Side-chain replacements in a minibinder designed against CutA

Target, periplasmic divalent cation tolerance protein (CutA): MSFIAVYVTHPSNEEAKKICDILLNKKLIACYNLFPVENAYWWNGNIENSSETVSILKTAKWNWGKLKNEIKVIHSYKIPCIMKIEVEANEEYESWINETII

Starting binder, 94 residues: NEEAERRARRRVRALLALIRELGSPEARLRAEALAELRRAGFESEEEIEAFIDYLKARYESGKVSEEEQEGLENLNEVAWDFLGEFREEQRREQ

Folding the sequences together gives this model.
Amino acid sequence: MSFIAVYVTHPSNEEAKKICDILLNKKLIACYNLFPVENAYWWNGNIENSSETVSILKTAKWNWGKLKNEIKVIHSYKIPCIMKIEVEANEEYESWINETII
Amino acid sequence: NEEAERRARRRVRALLALIRELGSPEARLRAEALAELRRAGFESEEEIEAFIDYLKARYESGKVSEEEQEGLENLNEVAWDFLGEFREEQRREQ
């Protein structure tokens, strides 16, 4: 049974960890990974550069709606980037993800 | 509550039929399902949560086709979006 990876951007590692720990403690996700990224984006006609932290959240396909809406409530950005990525993995890992969450 | 469960089943069947009918471009499906939920007469968060619980039970039953499984997944996302909008509207009305 496949699962999803959910890509979320955060303003700092500390804020990312705070949000991800909340989600993990609720068993809405089975695990998360954090890594720093460098950004470039268009803003007011200019290319802006900044840094952020990305979280990769791993959870069941069924949890997508609940997870997305929970993140919107607790995230500090008014419009956070929350992306669903459908994945296939080895069967034992897929089983573990789906058995670990609520 | 047998009557609440019967209402929930009718809601699921109607929405799944809608999902299948159009060949399911996701945006059209989502908008139509959300509109149906708004018209369905939910009166509380608890009632919406019970509907979501029913969707999950049906999904986990092991007795749904692959097409119905996808329809249930899509409808579940819309139901959570609806609950979020319902909660926000209640805060504004207080």

The starting binder meets a helical stretch of CutA. Binder residues L55, K56 and Y59 in helix 3 and L72, E73 and N76 in helix 4 surround target W62, while E77, W80 and D81, further along helix 4, reach target W64, G65, K66, K68 and N69. All structures and binding outcomes here are computed predictions, not assay results. Each variant is made from and compared with the incumbent, the best design up to that point. Residues belong to the binder unless assigned to the target.

1. L55F/N76I comes out far behind in the prediction. Both original residues touch target W62, and N76 also hydrogen-bonds to its backbone. Isoleucine cannot make that side-chain bond, and phenylalanine may crowd the tryptophan. The variant has no reliable placement on the target, so both explanations are inferences.

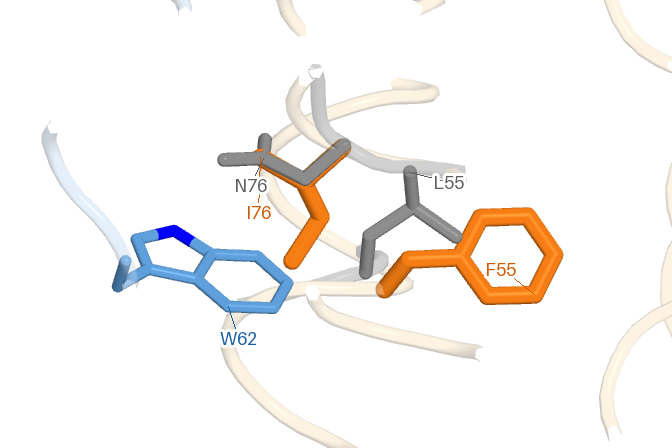
N76I and L55F near target W62, overlaid on the incumbent's pose, with old side chains gray, new ones orange and target residues blue. Dashes in these pictures mark polar contacts in a single prediction; the discussion ignores those that don't recur across predictions.

2. R30E/K56Y/N76F/E77N is strongly disfavored by the calculation, and its pose is uncertain. Reversing the charge of R30 in helix 2 could relieve repulsion from target K68. However, the variant also changes K56 beside target W62, removes the hydrogen-bonding amide of N76, and gives up the E77 carboxylate that pairs with target K68. These changes may outweigh any relief.

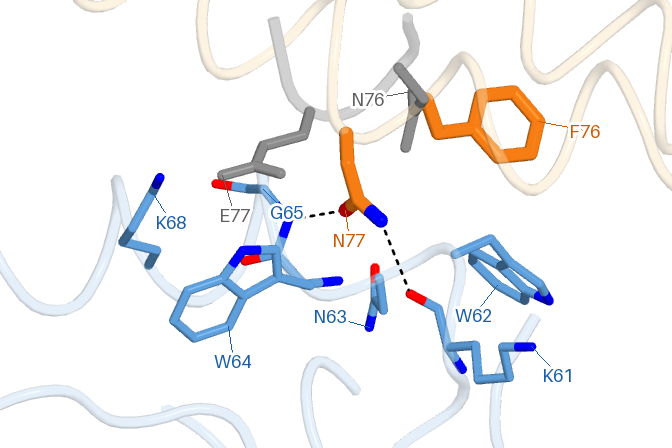
E77N and N76F with target K61, W62, W64, G65 and K68.

3. E77R/D81H is predicted to weaken binding greatly. In the incumbent, both acids form salt bridges with target K68; E77 also hydrogen-bonds to target W64, and D81 to target N69. No dependable pose emerges, plausibly because the target lysine is offered a like-charged arginine and a mostly neutral histidine.

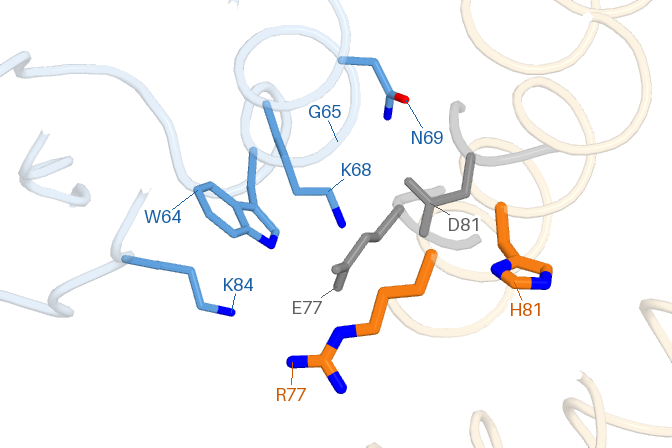
E77R and D81H superposed on the incumbent's pose, near target W64, G65, K68 and N69.

4. K56Q/Y59L/N76L/W80F is a much poorer predicted binder, with no trustworthy placement. The first three replacements remodel the pocket around target W62, where leucine lacks the hydrogen-bonding group of N76. The last shrinks the ring lying over target G65 and K66. Their separate effects are unresolved.

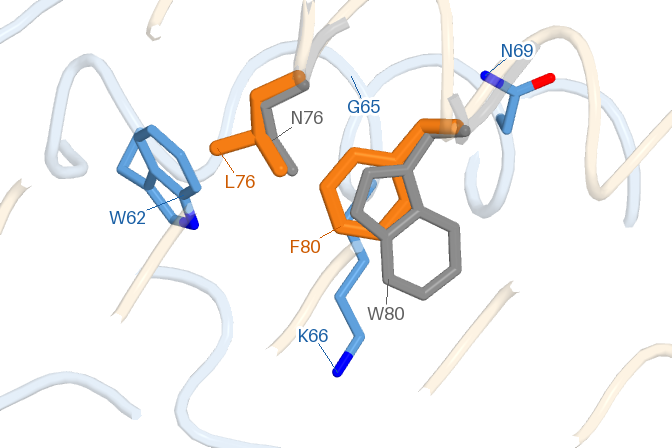
W80F and N76L overlaid on the incumbent's pose, with target W62, G65, K66 and N69.

5. K63E/G84F comes out ahead in the prediction and becomes the incumbent. Loop position 63 makes no lasting contact with either side chain. G84 makes none either, but F84 rests against target N69, E70 and V73, extending the interface along helix 4. Covering this partly nonpolar patch, and replacing a helix-destabilizing glycine, probably explains the gain, although G84F is not tested alone.

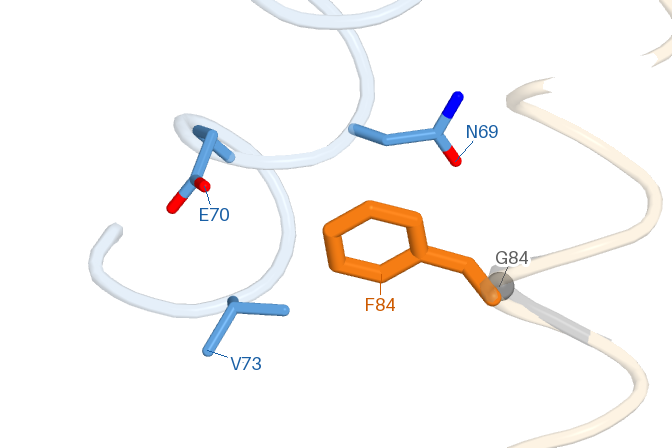
G84F beside target N69, E70 and V73.

6. The calculation strongly disfavors K56M/Y59V/L72M/E73Q. M56 and V59 still touch target W62, though valine offers much less surface than tyrosine, and M72 only grazes the ring that L72 rests against. Q73 contacts target K61 and W62 but lacks the salt bridge that the incumbent's E73 makes with that lysine. A looser pocket and the lost charge pair may both contribute.

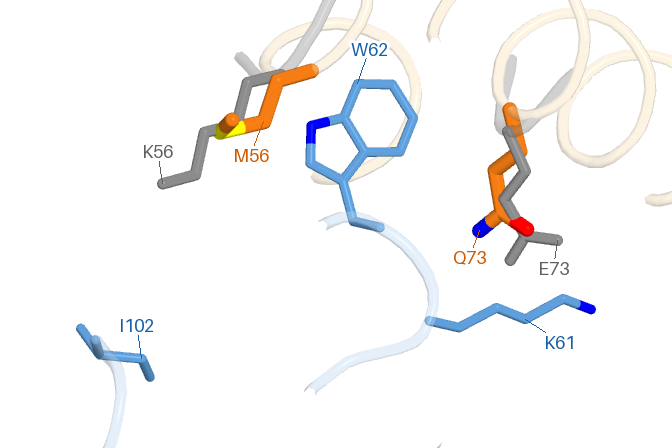
E73Q and K56M with target K61, W62 and I102.

7. With K56R/Y59T/N76H/D81P, predicted binding weakens sharply and the pose becomes uncertain. Three side chains around target W62 change at once. Proline also removes the D81 carboxylate that engages target K68 and N69, and, lacking a backbone NH, it may distort helix 4.

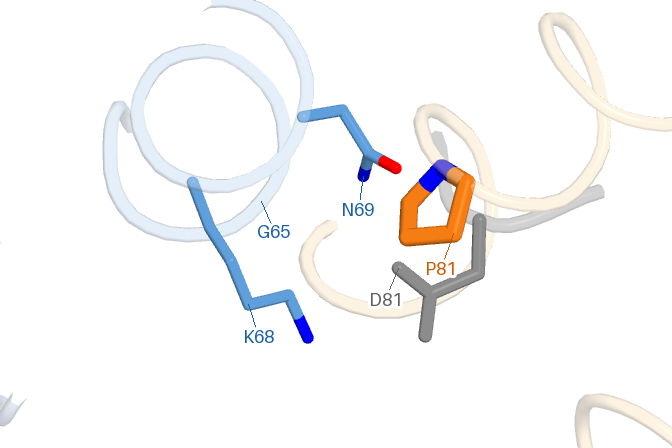
D81P placed on the incumbent's pose, near target G65, K68 and N69.

8. I19V/P25D/E70R/E93R is a better predicted binder, and all four replacements are carried forward. Positions 19, 25 and 93 stay clear of the target. E70 has no persistent contact, whereas R70 forms a salt bridge with target E86 on a strand, despite lying near the like charge of target K61. E73 also gains close packing against that lysine. The new charge pair is the likeliest source of the gain, but it is not isolated.

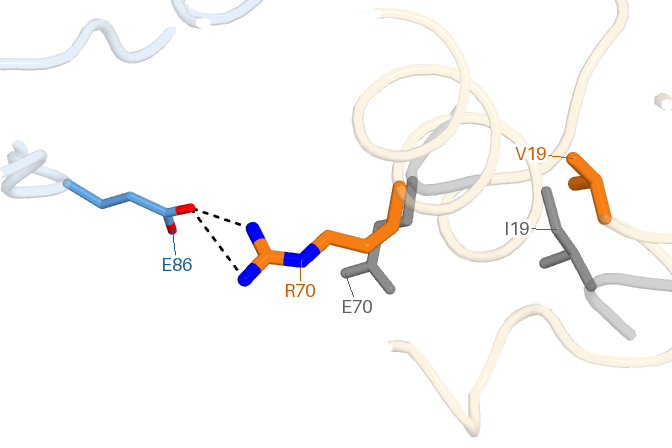
E70R and I19V, with target E86.

9. Y59L/E77F/D81T/F84L falls far behind in the prediction. It removes both acidic partners of target K68 and swaps leucine for the aromatic rings that meet target W62 and V73. The variant cannot be placed reliably, which fits a disturbance along much of the interface without identifying one cause.

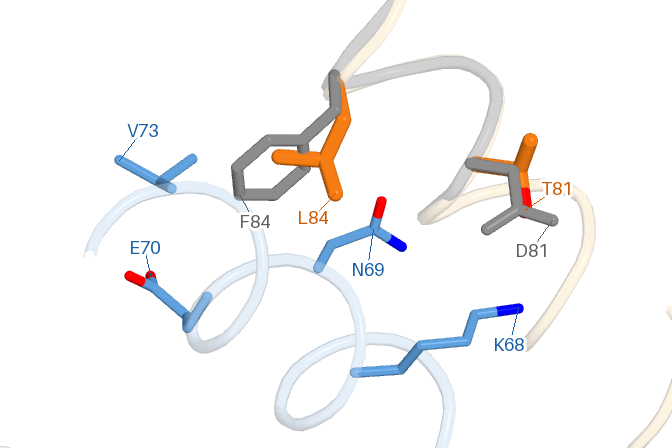
F84L and D81T superposed on the incumbent's pose, with target K68, N69, E70 and V73.

10. A14R/R58L leaves predicted binding essentially unchanged, and the incumbent stays. Neither position, in helices 1 and 3 respectively, engages the target before or after, which probably explains why the pair is tolerated.

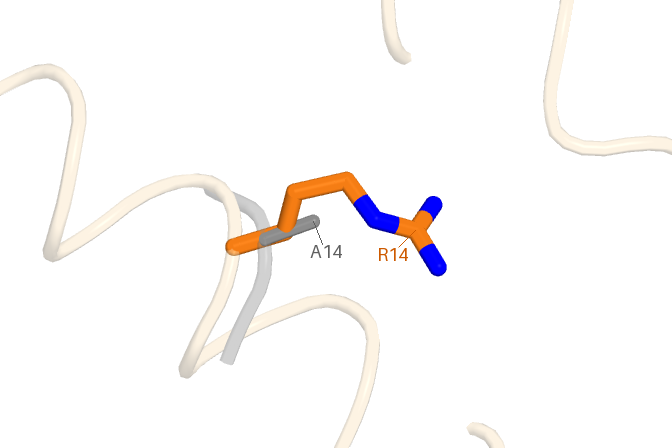
A14R, with no target residue near enough to be drawn.

11. E32R/R39A/R58V/W80Q comes out about level in the prediction and is not retained. The first three positions make no lasting target contact. Like W80, Q80 lies over target G65 and K66, and it adds a backbone hydrogen bond with target N69. F84 trades target E70 for K72, while L72 loses touch with target W62 and E77 with target G65. Gains and losses may cancel, and position 80 appears not to require an aromatic ring.

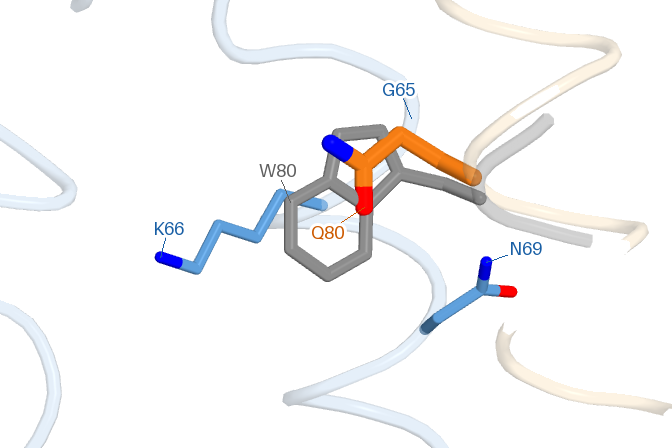
W80Q with target G65, K66 and N69.

12. L55Y/E73L is predicted to weaken binding severely, leaving no dependable pose. Tyrosine brings bulk and a hydroxyl to the spot where L55 meets target W62, and leucine removes the acid beside target K61. Variant 1 also puts a ring at position 55, suggesting limited room there, but both variants carry a second replacement.

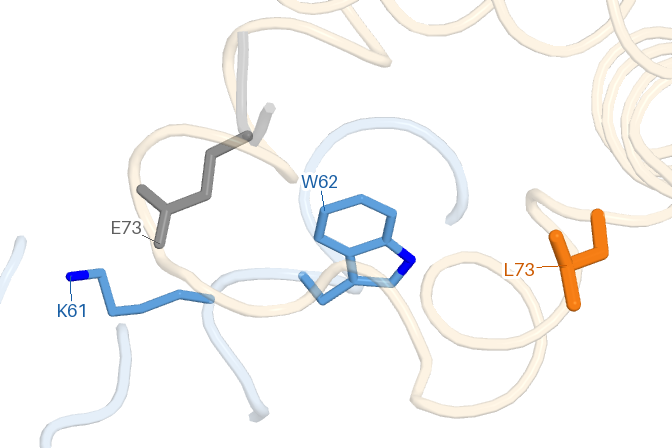
E73L overlaid on the incumbent's pose, with target K61 and W62.

13. K56D/Y59F is heavily disfavored by the calculation. Both new residues still touch target W62, and D56 even hydrogen-bonds to it. Elsewhere, L55 loses contact with that tryptophan, N76 loses its bond to the target backbone, and F84 shifts from target E70 to K72. The binder appears to sit differently, and the new hydrogen bond does not seem to repay the losses.

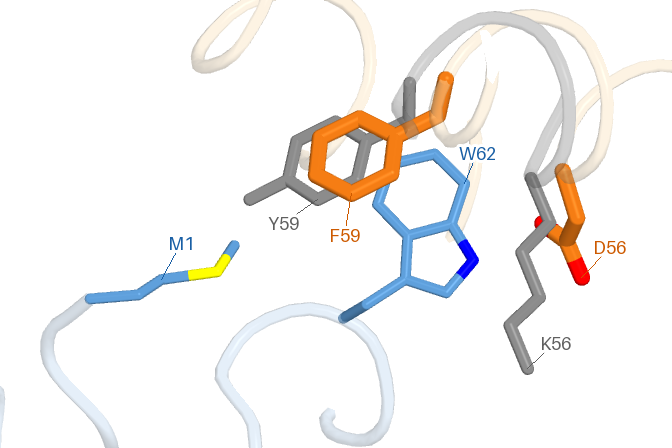
K56D and Y59F with target M1 and W62.

14. The calculation favors E2R/Y54E/Q69R/F82Y, which becomes the incumbent. Positions 2, 54 and 82 have no persistent target contact before or after. Q69 has none either, and R69 merely brushes target M1. These contacts do not explain the improvement.

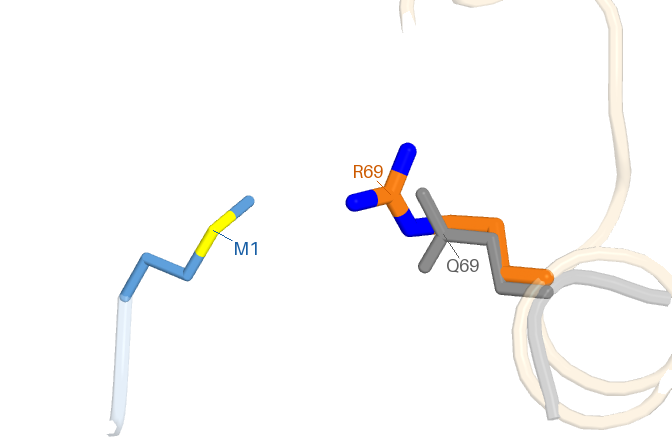
Q69R with target M1.

15. K56E/R70S/E73P/F84A is a far poorer predicted binder and has no reliable pose. It reverses a charge beside target W62, removes the partner of target E86, and cuts F84 back to a methyl group. Proline, in place of the acid next to target K61, may also disrupt helix 4. Any of these could contribute.

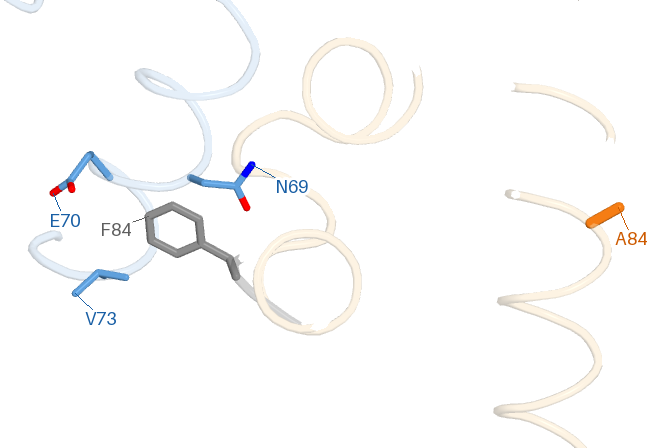
F84A placed on the incumbent's pose, near target N69, E70 and V73.

16. A4L/A27E/E67R/F84W comes out behind in the prediction. Only position 84 touches the target, where tryptophan keeps target N69 and V73 but exchanges target E70 for K72. W80 gains a backbone hydrogen bond with target N69, while E77 loses contact with target G65. R70 moves away from target K61 and loses its salt bridge with target E86. The larger ring may displace helix 4, although the other replacements could share responsibility.

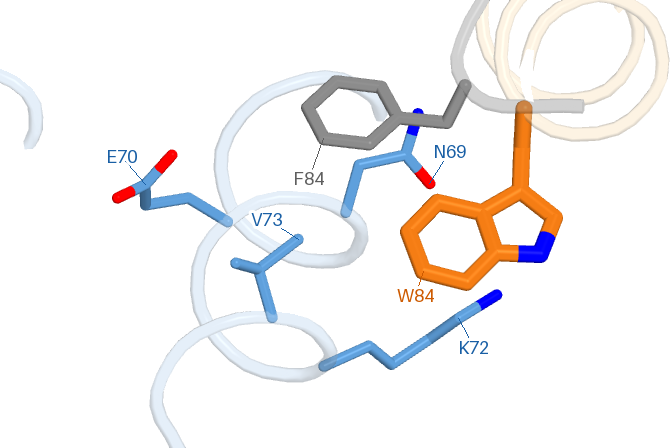
F84W with target N69, E70, K72 and V73.

The best design overall is variant 14, which also carries the replacements of variants 5 and 8. It is a far better predicted binder than the start, and its interface is modelled with confidence.

Final binder: NREAERRARRRVRALLALVRELGSDEARLRAEALAELRRAGFESEEEIEAFIDELKARYESGEVSEEERRGLENLNEVAWDYLFEFREEQRRRQ

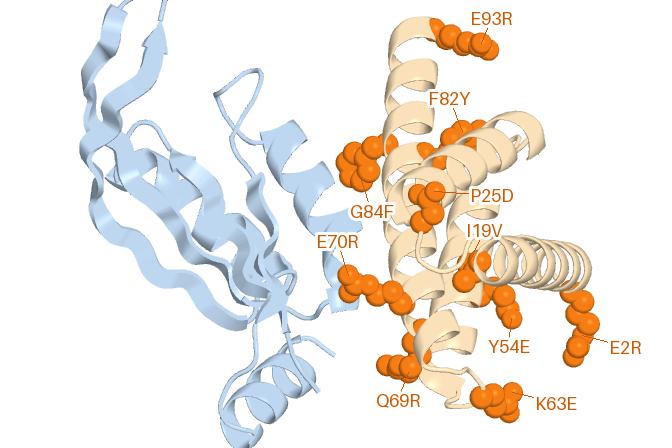
The whole final complex, with the target pale blue, the binder pale orange and side chains that differ from the start shown as orange spheres.

The predictions favor a close-fitting pocket around target W62, lined by L55, Y59, L72 and the aliphatic stem of K56, with the small polar N76 hydrogen-bonding to the target backbone. Along helix 4 they favor complementary charges: E77 and D81 for target K68, E73 beside target K61, and R70 for target E86. The acids at 77 and 81 also supply hydrogen bonds to target W64 and N69. Phenylalanine is the best side chain tried at position 84, against target N69, E70 and V73, while position 80 appears to accept tryptophan or glutamine over target G65 and K66.

The calculation disfavors variants that remodel the pocket at positions 55, 56, 59 or 76, remove the acids facing the target lysines, or put proline into helix 4. Because every variant combines replacements, these preferences are inferred from recurring patterns. The predicted gains all come from changing positions that previously made no lasting target contact, while keeping the residues around target W62 and the acids that pair with target K68.